The target was thioredoxin from Bacteroidia.

Target sequence: MSKRFYRIVKSGRPILVDFYADWCIPCRLMPPVLKEVKVQYKEKVRIIKVNVDHYPDIATRYHIHNIPAVLLFHDGKIKWSGVGVQKLTDISIALKEILI

Starting nanobody, numbered sequentially like the target: QVQLQESGGGLVQPGGSLRLSCAASGSISRFNSLGWYRQDPGKGRELVALISSGGRADYAGSVKGRFTISRDNAKNTVYLEMSSLKPEDTAVYYCNATWERGFEHGPTFWGQGTQVTVSS

Predicted complex (target, then binder):
């Protein structure tokens, strides 16, 4: 299962990763924002989500201590991170810096 | 294919208590997250409480300390214990279930709702 995560984040296009848990009420504010990101960027970005209770090894590796959290990967490297609920503008700024 | 049916709503005086139940037609152990929402007429649904498969729960600030969510996997039922009820808690309460599909969104299911009325 973790092998699939690494394959995705190394896939050559930007990957947004939404870290959440099933009990996390603020985390439920992220899906609408990420839907808007997907509408705006389409195939230029892939969006995945990681449940920190089901993938504690991934959460530990990237030091996810507070949720929600968002990481932006490009070619397997973290290009941007945001802790707490993120807005479309925050994510768009990060994506513009790597999609030039 | 999963069906959720709420029950236990009704009319109660301020300060009173109610227990809502949500019965599922399938095993709720398959659901990663179970929750309760509420809705006033003409408004969107407000998230009230969430519970994970492991039993960890979180609550909206407006109900914290007064409401308790729980799940009974053996009975395929989710509960919302409501105490110290206020007129502001008047709403239709909906049960919600979701499950995880790898790193993608999984399906979401809703019940039909149960009315809670707190008369002042």
């Amino acid at each position: 299962m973790s092998k699939r995560f690494y394959r995705i984040v190394k896939s050559g296009r930007p990957i947004l990763v939404d870290f959440y848990a099933d009990w996390c009420i603020p985390c439920r504010l992220m899906p609408p924002v990420l839907k808007e990101v997907k509408v705006q960027y389409k195939e230029k970005v892939r969006i995945i989500k990681v449940n920190v209770d089901h993938y504690p090894d991934i959460a530990t590796r990237y030091h996810i201590h507070n949720i929600p959290a968002v990481l932006l990967f490009h070619d397997g490297k973290i290009k941007w991170s945001g802790v707490g609920v993120q807005k479309l503008t925050d994510i768009s700024i990060a994506l513009k810096e790597i999609l030039i | 294919q999963v069906q959720l049916q709420e029950s236990g709503g009704g009319l109660v005086q301020p300060g009173g208590s109610l227990r809502l139940s949500c019965a599922a037609s399938g095993s709720i152990s398959r659901f990663n997250s179970l929750g309760w929402y509420r809705q006033d007429p003409g408004k969107g649904r407000e998230l009230v409480a969430l519970i994970s498969s492991g039993g960890r729960a979180d609550y909206a600030g407006s109900v914290k300390g007064r409401f308790t969510i729980s799940r009974d996997n053996a009975k395929n039922t989710v509960y919302l214990e409501m105490s110290s009820l206020k007129p502001e808690d008047t709403a239709v309460y909906y049960c919600n279930a979701t499950w995880e599909r790898g790193f993608e969104h999984g399906p979401t299911f809703w019940g039909q709702g149960t009315q809670v009325t707190v008369s002042s």

Every structure and binding effect described here was computed, and none was measured.

## Variant 1

We began with two nanobody swaps, D58G and T98V. Asp58 in CDR2 had rested against the target's Trp23 and Ile25, while Thr98 in CDR3 only grazed target Arg28.

Predicted affinity increased greatly, making this the running best. Both new residues made only faint contact with those partners. Removing a charge beside a hydrophobic patch may have helped, but we could not separate the two swaps.

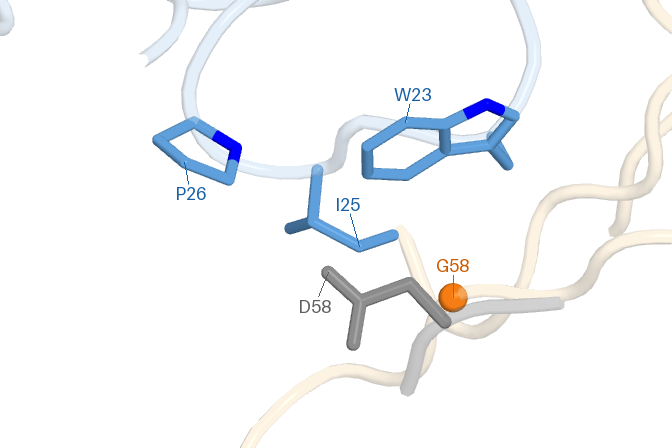
D58G beside Trp23, Ile25 and Pro26, with the old side chain gray, the new one orange and target residues blue. Each close-up shows one of several predicted models, with close polar atoms joined by dashes; the description keeps to bonds found in a majority of the models.

## Variant 2

Next came N32G, S52V, Y59P and F103W. On the target, Asn32 had touched His54, Ser52 had touched Asp22, and Tyr59 had brushed Ile25. Phe103 had nestled among target Arg4, Phe5, Ile48, Val50, Tyr55 and Ile58, its backbone hydrogen-bonded to that of Lys49.

The set was predicted to be very damaging, and no reliable binding arrangement emerged. Tryptophan may have overfilled the pocket, or proline may have distorted the nanobody's backbone.

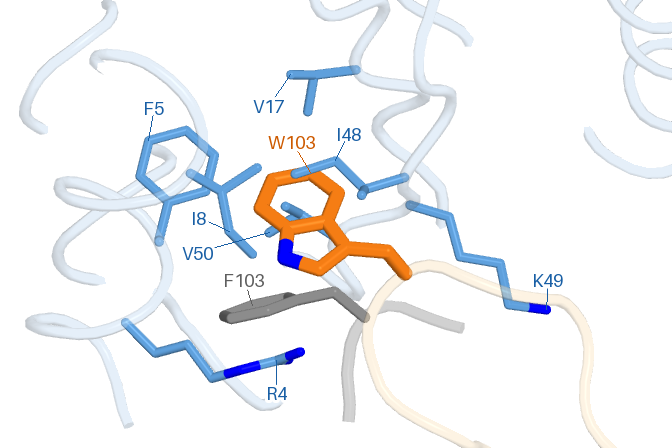
F103W overlaid on the earlier pose, near target Phe5, Ile48 and Val50.

## Variant 3

Here F103W came with I51V, S52P and G58H. Phe103 had filled its pocket, Ile51 and Ser52 had lain by target Asp22, and Gly58 had skimmed target Trp23 and Ile25.

Predicted affinity fell sharply, and the complex could not be placed with confidence. Tryptophan was again a suspect, although a proline within CDR2 could also have explained the result.

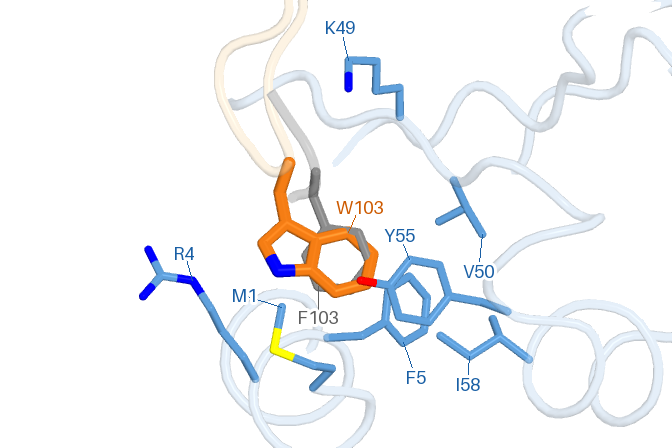
F103W near target Arg4, Phe5, Val50 and Tyr55.

## Variant 4

Now consider N32S and H105Y. Asn32 in CDR1 had leaned on target His54, and His105 in CDR3 had hydrogen-bonded to target Lys49.

The pair was predicted to be advantageous and joined the running best. Ser32 only brushed target Asp22, but Tyr105 hydrogen-bonded to target Asp18 and lay against Pro31, Ile47 and Lys49. A longer ring tipped with a hydroxyl plausibly suited this mixed polar and nonpolar surface, though Ser32 may also have contributed.

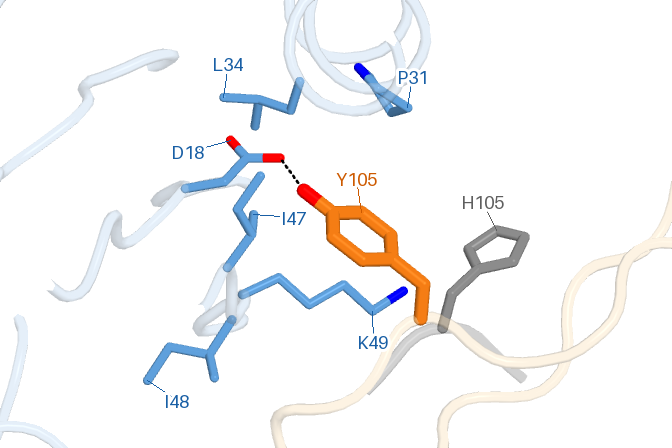
H105Y among target Asp18, Pro31, Ile47 and Lys49.

## Variant 5

This variant combined L50V and E104G. Leu50 in CDR2 had covered target Trp23, Ile25 and Arg28, while Glu104 in CDR3 had formed salt bridges with target Arg4 and Arg46.

A large decrease in predicted affinity followed. Val50 reached only Trp23, and glycine could form no salt bridges. The nanobody also lost Ser33's hydrogen bond and Ser52's contact to target Asp22, along with Asn96's bond to target Arg28. Both ends of the interface had apparently loosened.

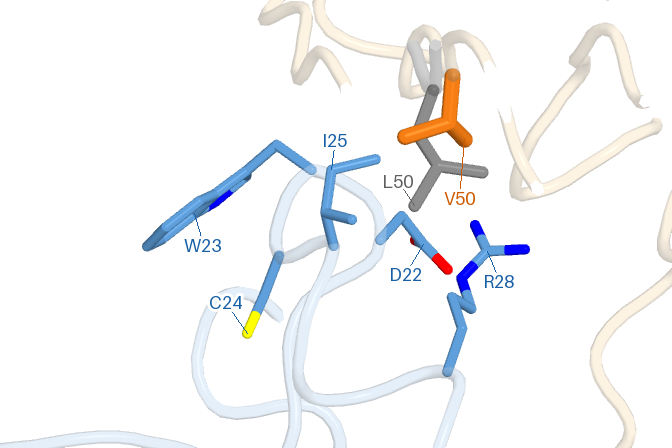
L50V near target Trp23, Ile25 and Arg28.

## Variant 6

The swaps here were S33N and Y105R. Ser33 in CDR1 had hydrogen-bonded to target Arg28 and the backbone of Asp22. Tyr105 had bonded to target Asp18 and covered Pro31, Ile47 and Lys49.

Together they were predicted to be highly damaging. Asn33 kept the Arg28 bond but lost the backbone bond, Arg105 made only glancing contacts, and Glu104 lost its bridge to target Arg4. Arginine probably replaced the ring poorly, particularly beside the positive Lys49.

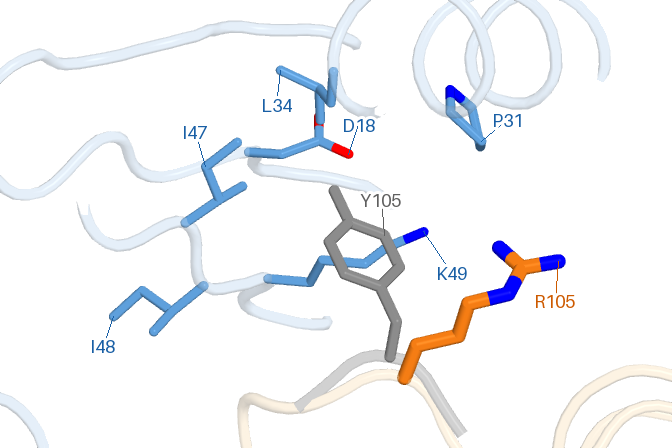
Y105R near target Asp18, Pro31 and Lys49.

## Variant 7

Then came S52K and G106E. Ser52 had sat against target Asp22, and Gly106 had just reached target Lys49.

Predicted affinity dropped steeply, with no dependable pose. Notice that both swaps offered an opposite charge to a neighbor. Complementary charges still need room, and these long side chains may have lacked it.

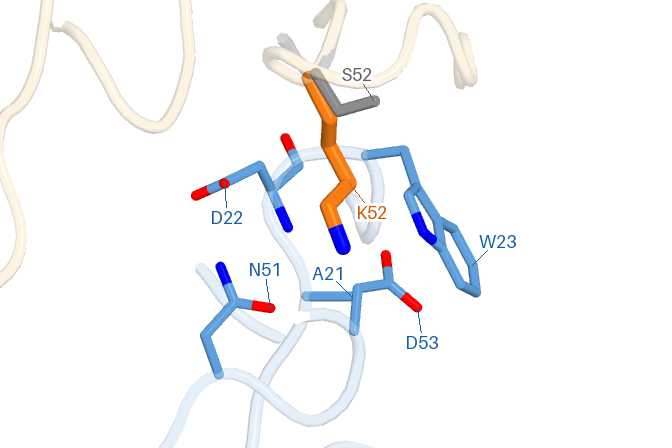
S52K overlaid on the earlier pose, near target Asp22, Trp23 and Asp53.

## Variant 8

This variant carried S32K, F103Q, Y105F and G106D. Ser32 and Gly106 had lightly touched target Asp22 and Lys49, respectively. Phe103 had occupied the pocket by target Phe5, and Tyr105 had bonded to target Asp18.

The combination was predicted to be severely damaging. Gln103 merely grazed Lys49, while Phe105 and Asp106 held no lasting contact. Lys32 settled against Asp22 and Arg56 gained a salt bridge to target Asp53, among other shifts. These gains apparently could not repay the loss of CDR3's aromatic contacts.

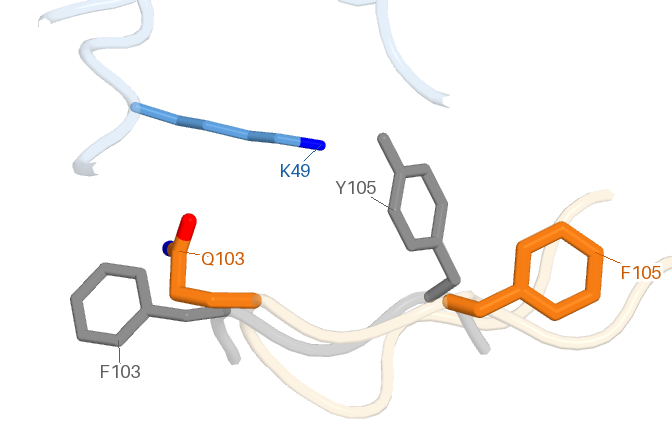
F103Q and Y105F near target Lys49, with the old binder overlaid on the new pose.

## Variant 9

Next were S32F, R56E, G58D and G106S. Arg56 had lain on target Trp23. The others had made light contact with the target: Ser32 at Asp22, Gly58 at Trp23 and Ile25, and Gly106 at Lys49.

Predicted affinity decreased greatly, and the pose became uncertain. Two added acids near target Asp22 and Asp53 may have been repelled, though the bulk of Phe32 was another candidate.

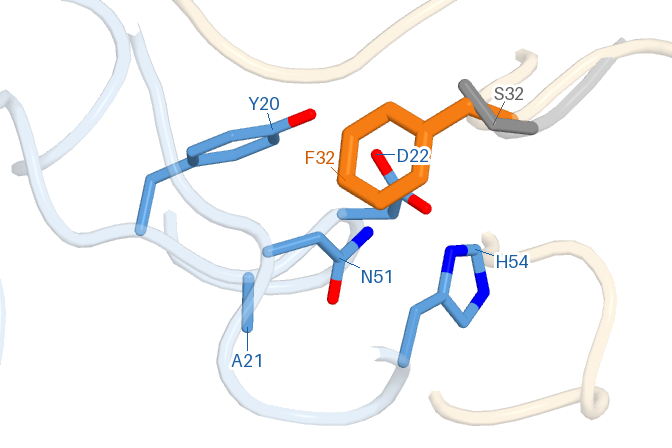
S32F overlaid on the earlier pose, near target Tyr20, Asp22 and His54.

## Variant 10

L50Y and G58L both enlarged CDR2 residues. Leu50 had contacted target Trp23, Ile25 and Arg28, with Gly58 at the edge of that patch.

This was predicted to be very damaging, and no trustworthy complex formed. Extra hydrophobic surface helps only if it fits, and here it may have crowded the site.

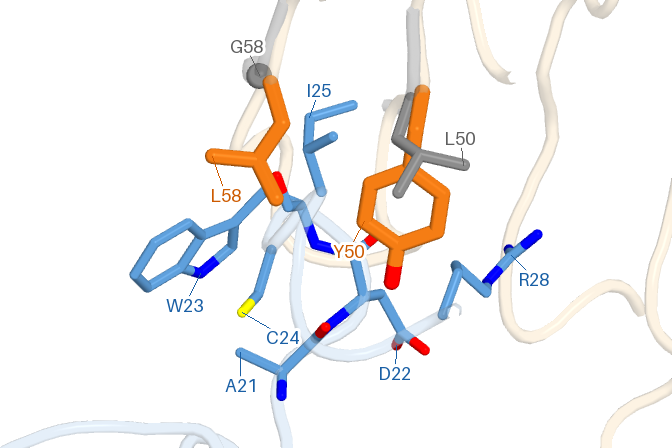
L50Y and G58L overlaid on the earlier pose, near target Trp23, Ile25 and Arg28.

## Variant 11

Here we had S32G, S33T, S53G and F103I. Ser32 and Ser53 had brushed target Asp22 and His54, respectively. Ser33 had bonded to target Asp22 and Arg28, and Phe103 had filled its pocket.

The predicted loss of affinity was large, leaving no convincing pose. Branched side chains may have fitted poorly at 33 and 103, and two glycines could have loosened the loops.

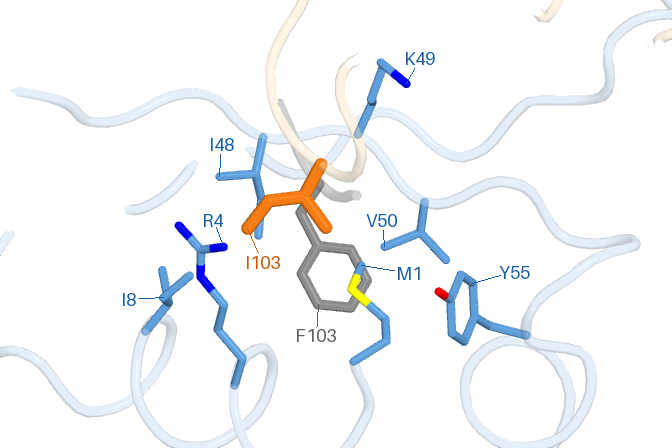
F103I near target Arg4, Ile48, Val50 and Tyr55.

## Variant 12

S32W and G106I replaced two small residues. Ser32 had only skimmed target Asp22, as Gly106 had target Lys49.

Predicted affinity fell substantially, and the nanobody found no reliable placement. Light contact need not mean spare room, and either bulky replacement could have caused a clash.

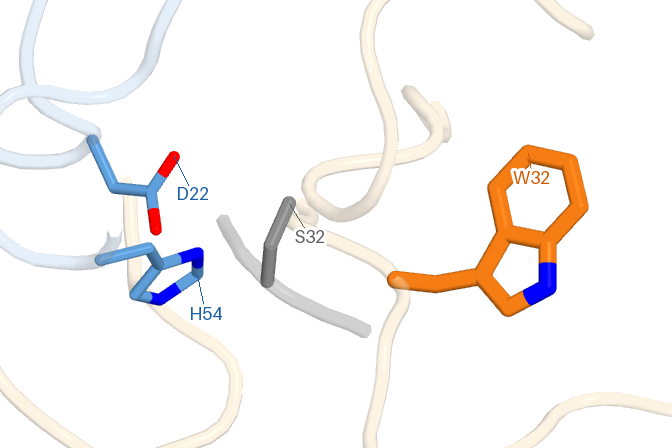
S32W near target Asp22 and His54.

## Variant 13

This variant paired S33N with L50W. Ser33 had bonded to target Asp22 and Arg28, and Leu50 had rested on target Trp23, Ile25 and Arg28.

The pair was predicted to be strongly damaging, with the binding geometry unresolved. Asn33 had allowed a pose earlier, which pointed tentatively to the size of Trp50.

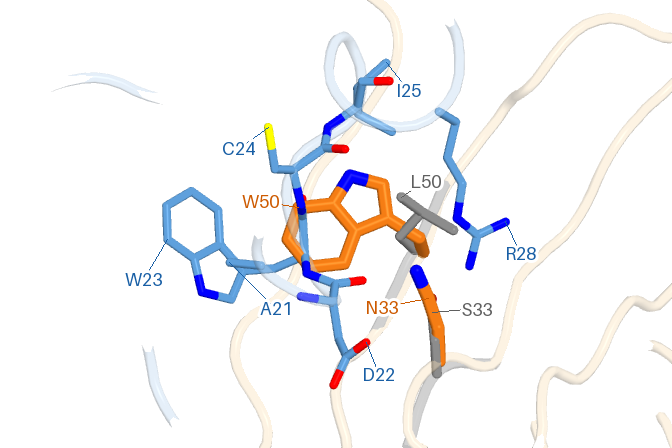
L50W and S33N overlaid on the earlier pose, near target Asp22, Trp23 and Arg28.

## Variant 14

Now take L50Q and E104V. Leu50 had covered the patch around target Trp23, and Glu104 had bridged target Arg4 and Arg46.

Predicted affinity decreased sharply, and no credible pose remained. A polar amide on a hydrophobic patch and a missing charge beside two arginines were both plausible costs.

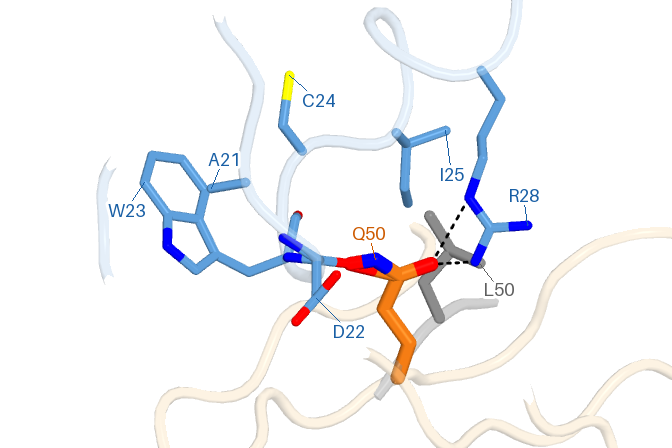
L50Q near target Trp23, Ile25 and Arg28.

## Variant 15

Next came S32K and F103M. Ser32 had grazed target Asp22, while Phe103 had touched six pocket residues.

These swaps were predicted to be damaging, though less so than the earlier losses. Lys32 still only grazed Asp22. Met103 kept the backbone bond to target Lys49 and contacts with Phe5, Ile48 and Tyr55, but lost Arg4, Val50 and Ile58. Methionine seemed to fill the pocket only partly.

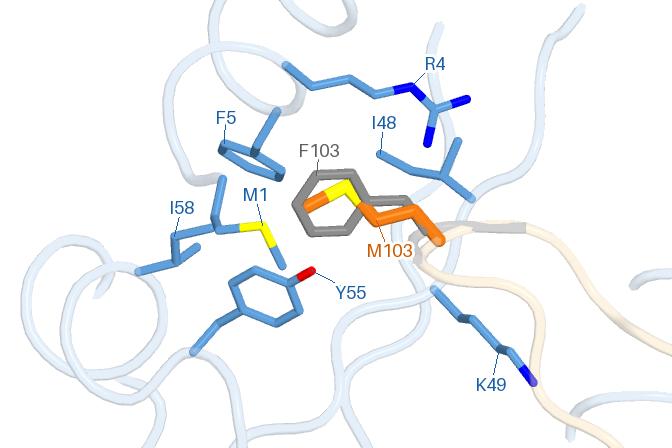
F103M among target Phe5, Ile48, Lys49 and Tyr55.

## Variant 16

This variant brought S52D, R56K, W99L and E100D. Ser52 had touched target Asp22, Arg56 had touched target Trp23, and Trp99 had no stable partner. Glu100 had hydrogen-bonded to target Asn51 and His54 while lying near the like-charged Asp22.

Predicted affinity increased, and all four swaps entered the running best. Asp52 and Lys56 kept their predecessors' contacts, while Leu99 and Asp100 made no steady ones. Gly102 gained a backbone hydrogen bond to target Lys49, although Phe103 lost target Ile58 and Tyr105 lost target Ile47.

Shortening residue 100 may have eased repulsion, yet Asp52 now sat near target Asp53, so the contacts only partly explained the gain.

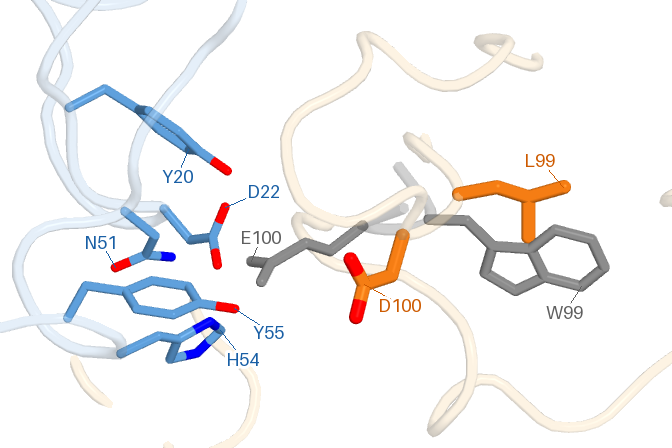
E100D and W99L near target Asp22, Asn51 and His54.

## Variant 17

Here the swaps were L50I and A57R. Leu50 had lain against target Trp23, Ile25 and Arg28, and Ala57 had brushed Trp23.

They were predicted to be very damaging. Both positions kept their partners, and Lys56 gained a salt bridge to target Asp53. However, Ser33 lost its bond to the backbone of target Asp22, and Asn96 its bond to target Arg28. Valine at 50 had accompanied the same losses, suggesting that branching near the backbone disturbed neighboring hydrogen bonds.

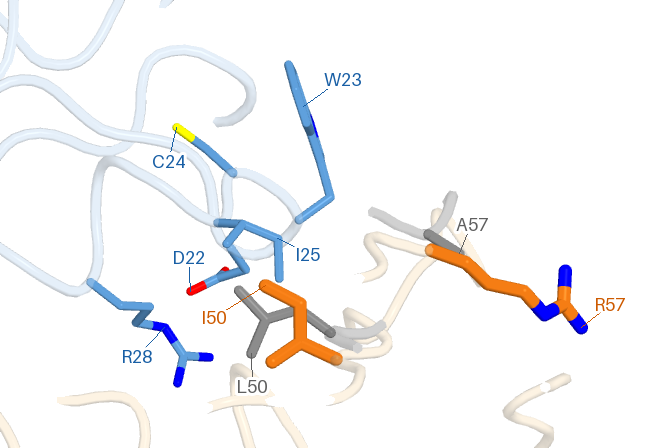
L50I and A57R near target Trp23, Ile25 and Arg28.

## Variant 18

This variant joined S33N with Y105L. Ser33 had bonded to target Asp22 and Arg28, while Tyr105 had bonded to target Asp18 and touched Pro31 and Lys49.

Predicted affinity decreased. Asn33 only rested against Arg28, and Leu105 retained just Lys49. The nanobody's Tyr37 and Asn96 also lost their bonds to Arg28, so a weakened hydrogen-bond network probably contributed.

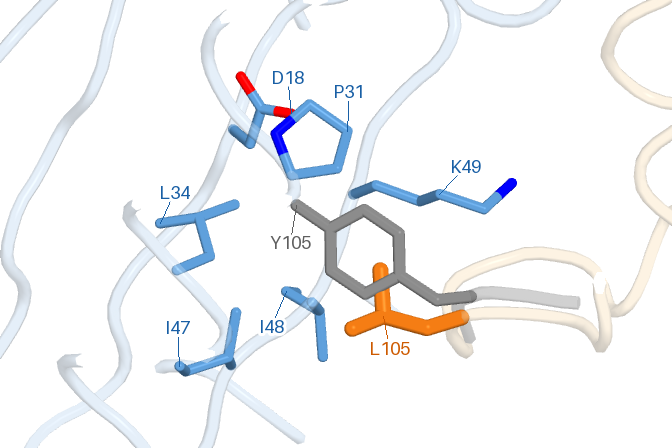
Y105L near target Asp18, Pro31 and Lys49.

## What this target favored

The overall best was variant 16, carrying N32S, S52D, R56K, D58G, T98V, W99L, E100D and H105Y. Its modelled interface was confident, and its predicted affinity was far above that of the start.

Final sequence: QVQLQESGGGLVQPGGSLRLSCAASGSISRFSSLGWYRQDPGKGRELVALIDSGGKAGYAGSVKGRFTISRDNAKNTVYLEMSSLKPEDTAVYYCNAVLDRGFEYGPTFWGQGTQVTVSS

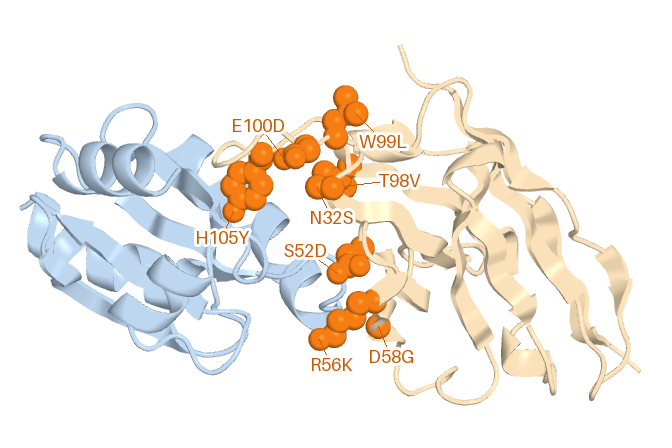
The final complex, with the target pale blue, the nanobody pale orange and changed side chains as orange spheres.

Because swaps always came in groups, these preferences remained inferences. In CDR3, the predictions favored phenylalanine at 103 for the target's hydrophobic pocket, with backbone bonds from 102 and 103 to target Lys49. They also favored glutamate at 104 for target Arg4 and Arg46, and tyrosine at 105 for target Asp18 and Pro31.

At the other end, they favored Leu50, supported by framework Leu47, on the patch formed by target Trp23, Ile25 and Arg28. The nanobody's Ser33, Tyr37 and Asn96 supplied hydrogen bonds to Arg28, with the small serine also reaching the backbone of target Asp22.

The predictions argued against bulk at nanobody positions 32, 58 and 106, a long or branched side chain at 52, and any tested replacement of Ser33, Leu50, Phe103, Glu104 or Tyr105. Above all, they favored keeping both contact patches intact over gaining an isolated salt bridge.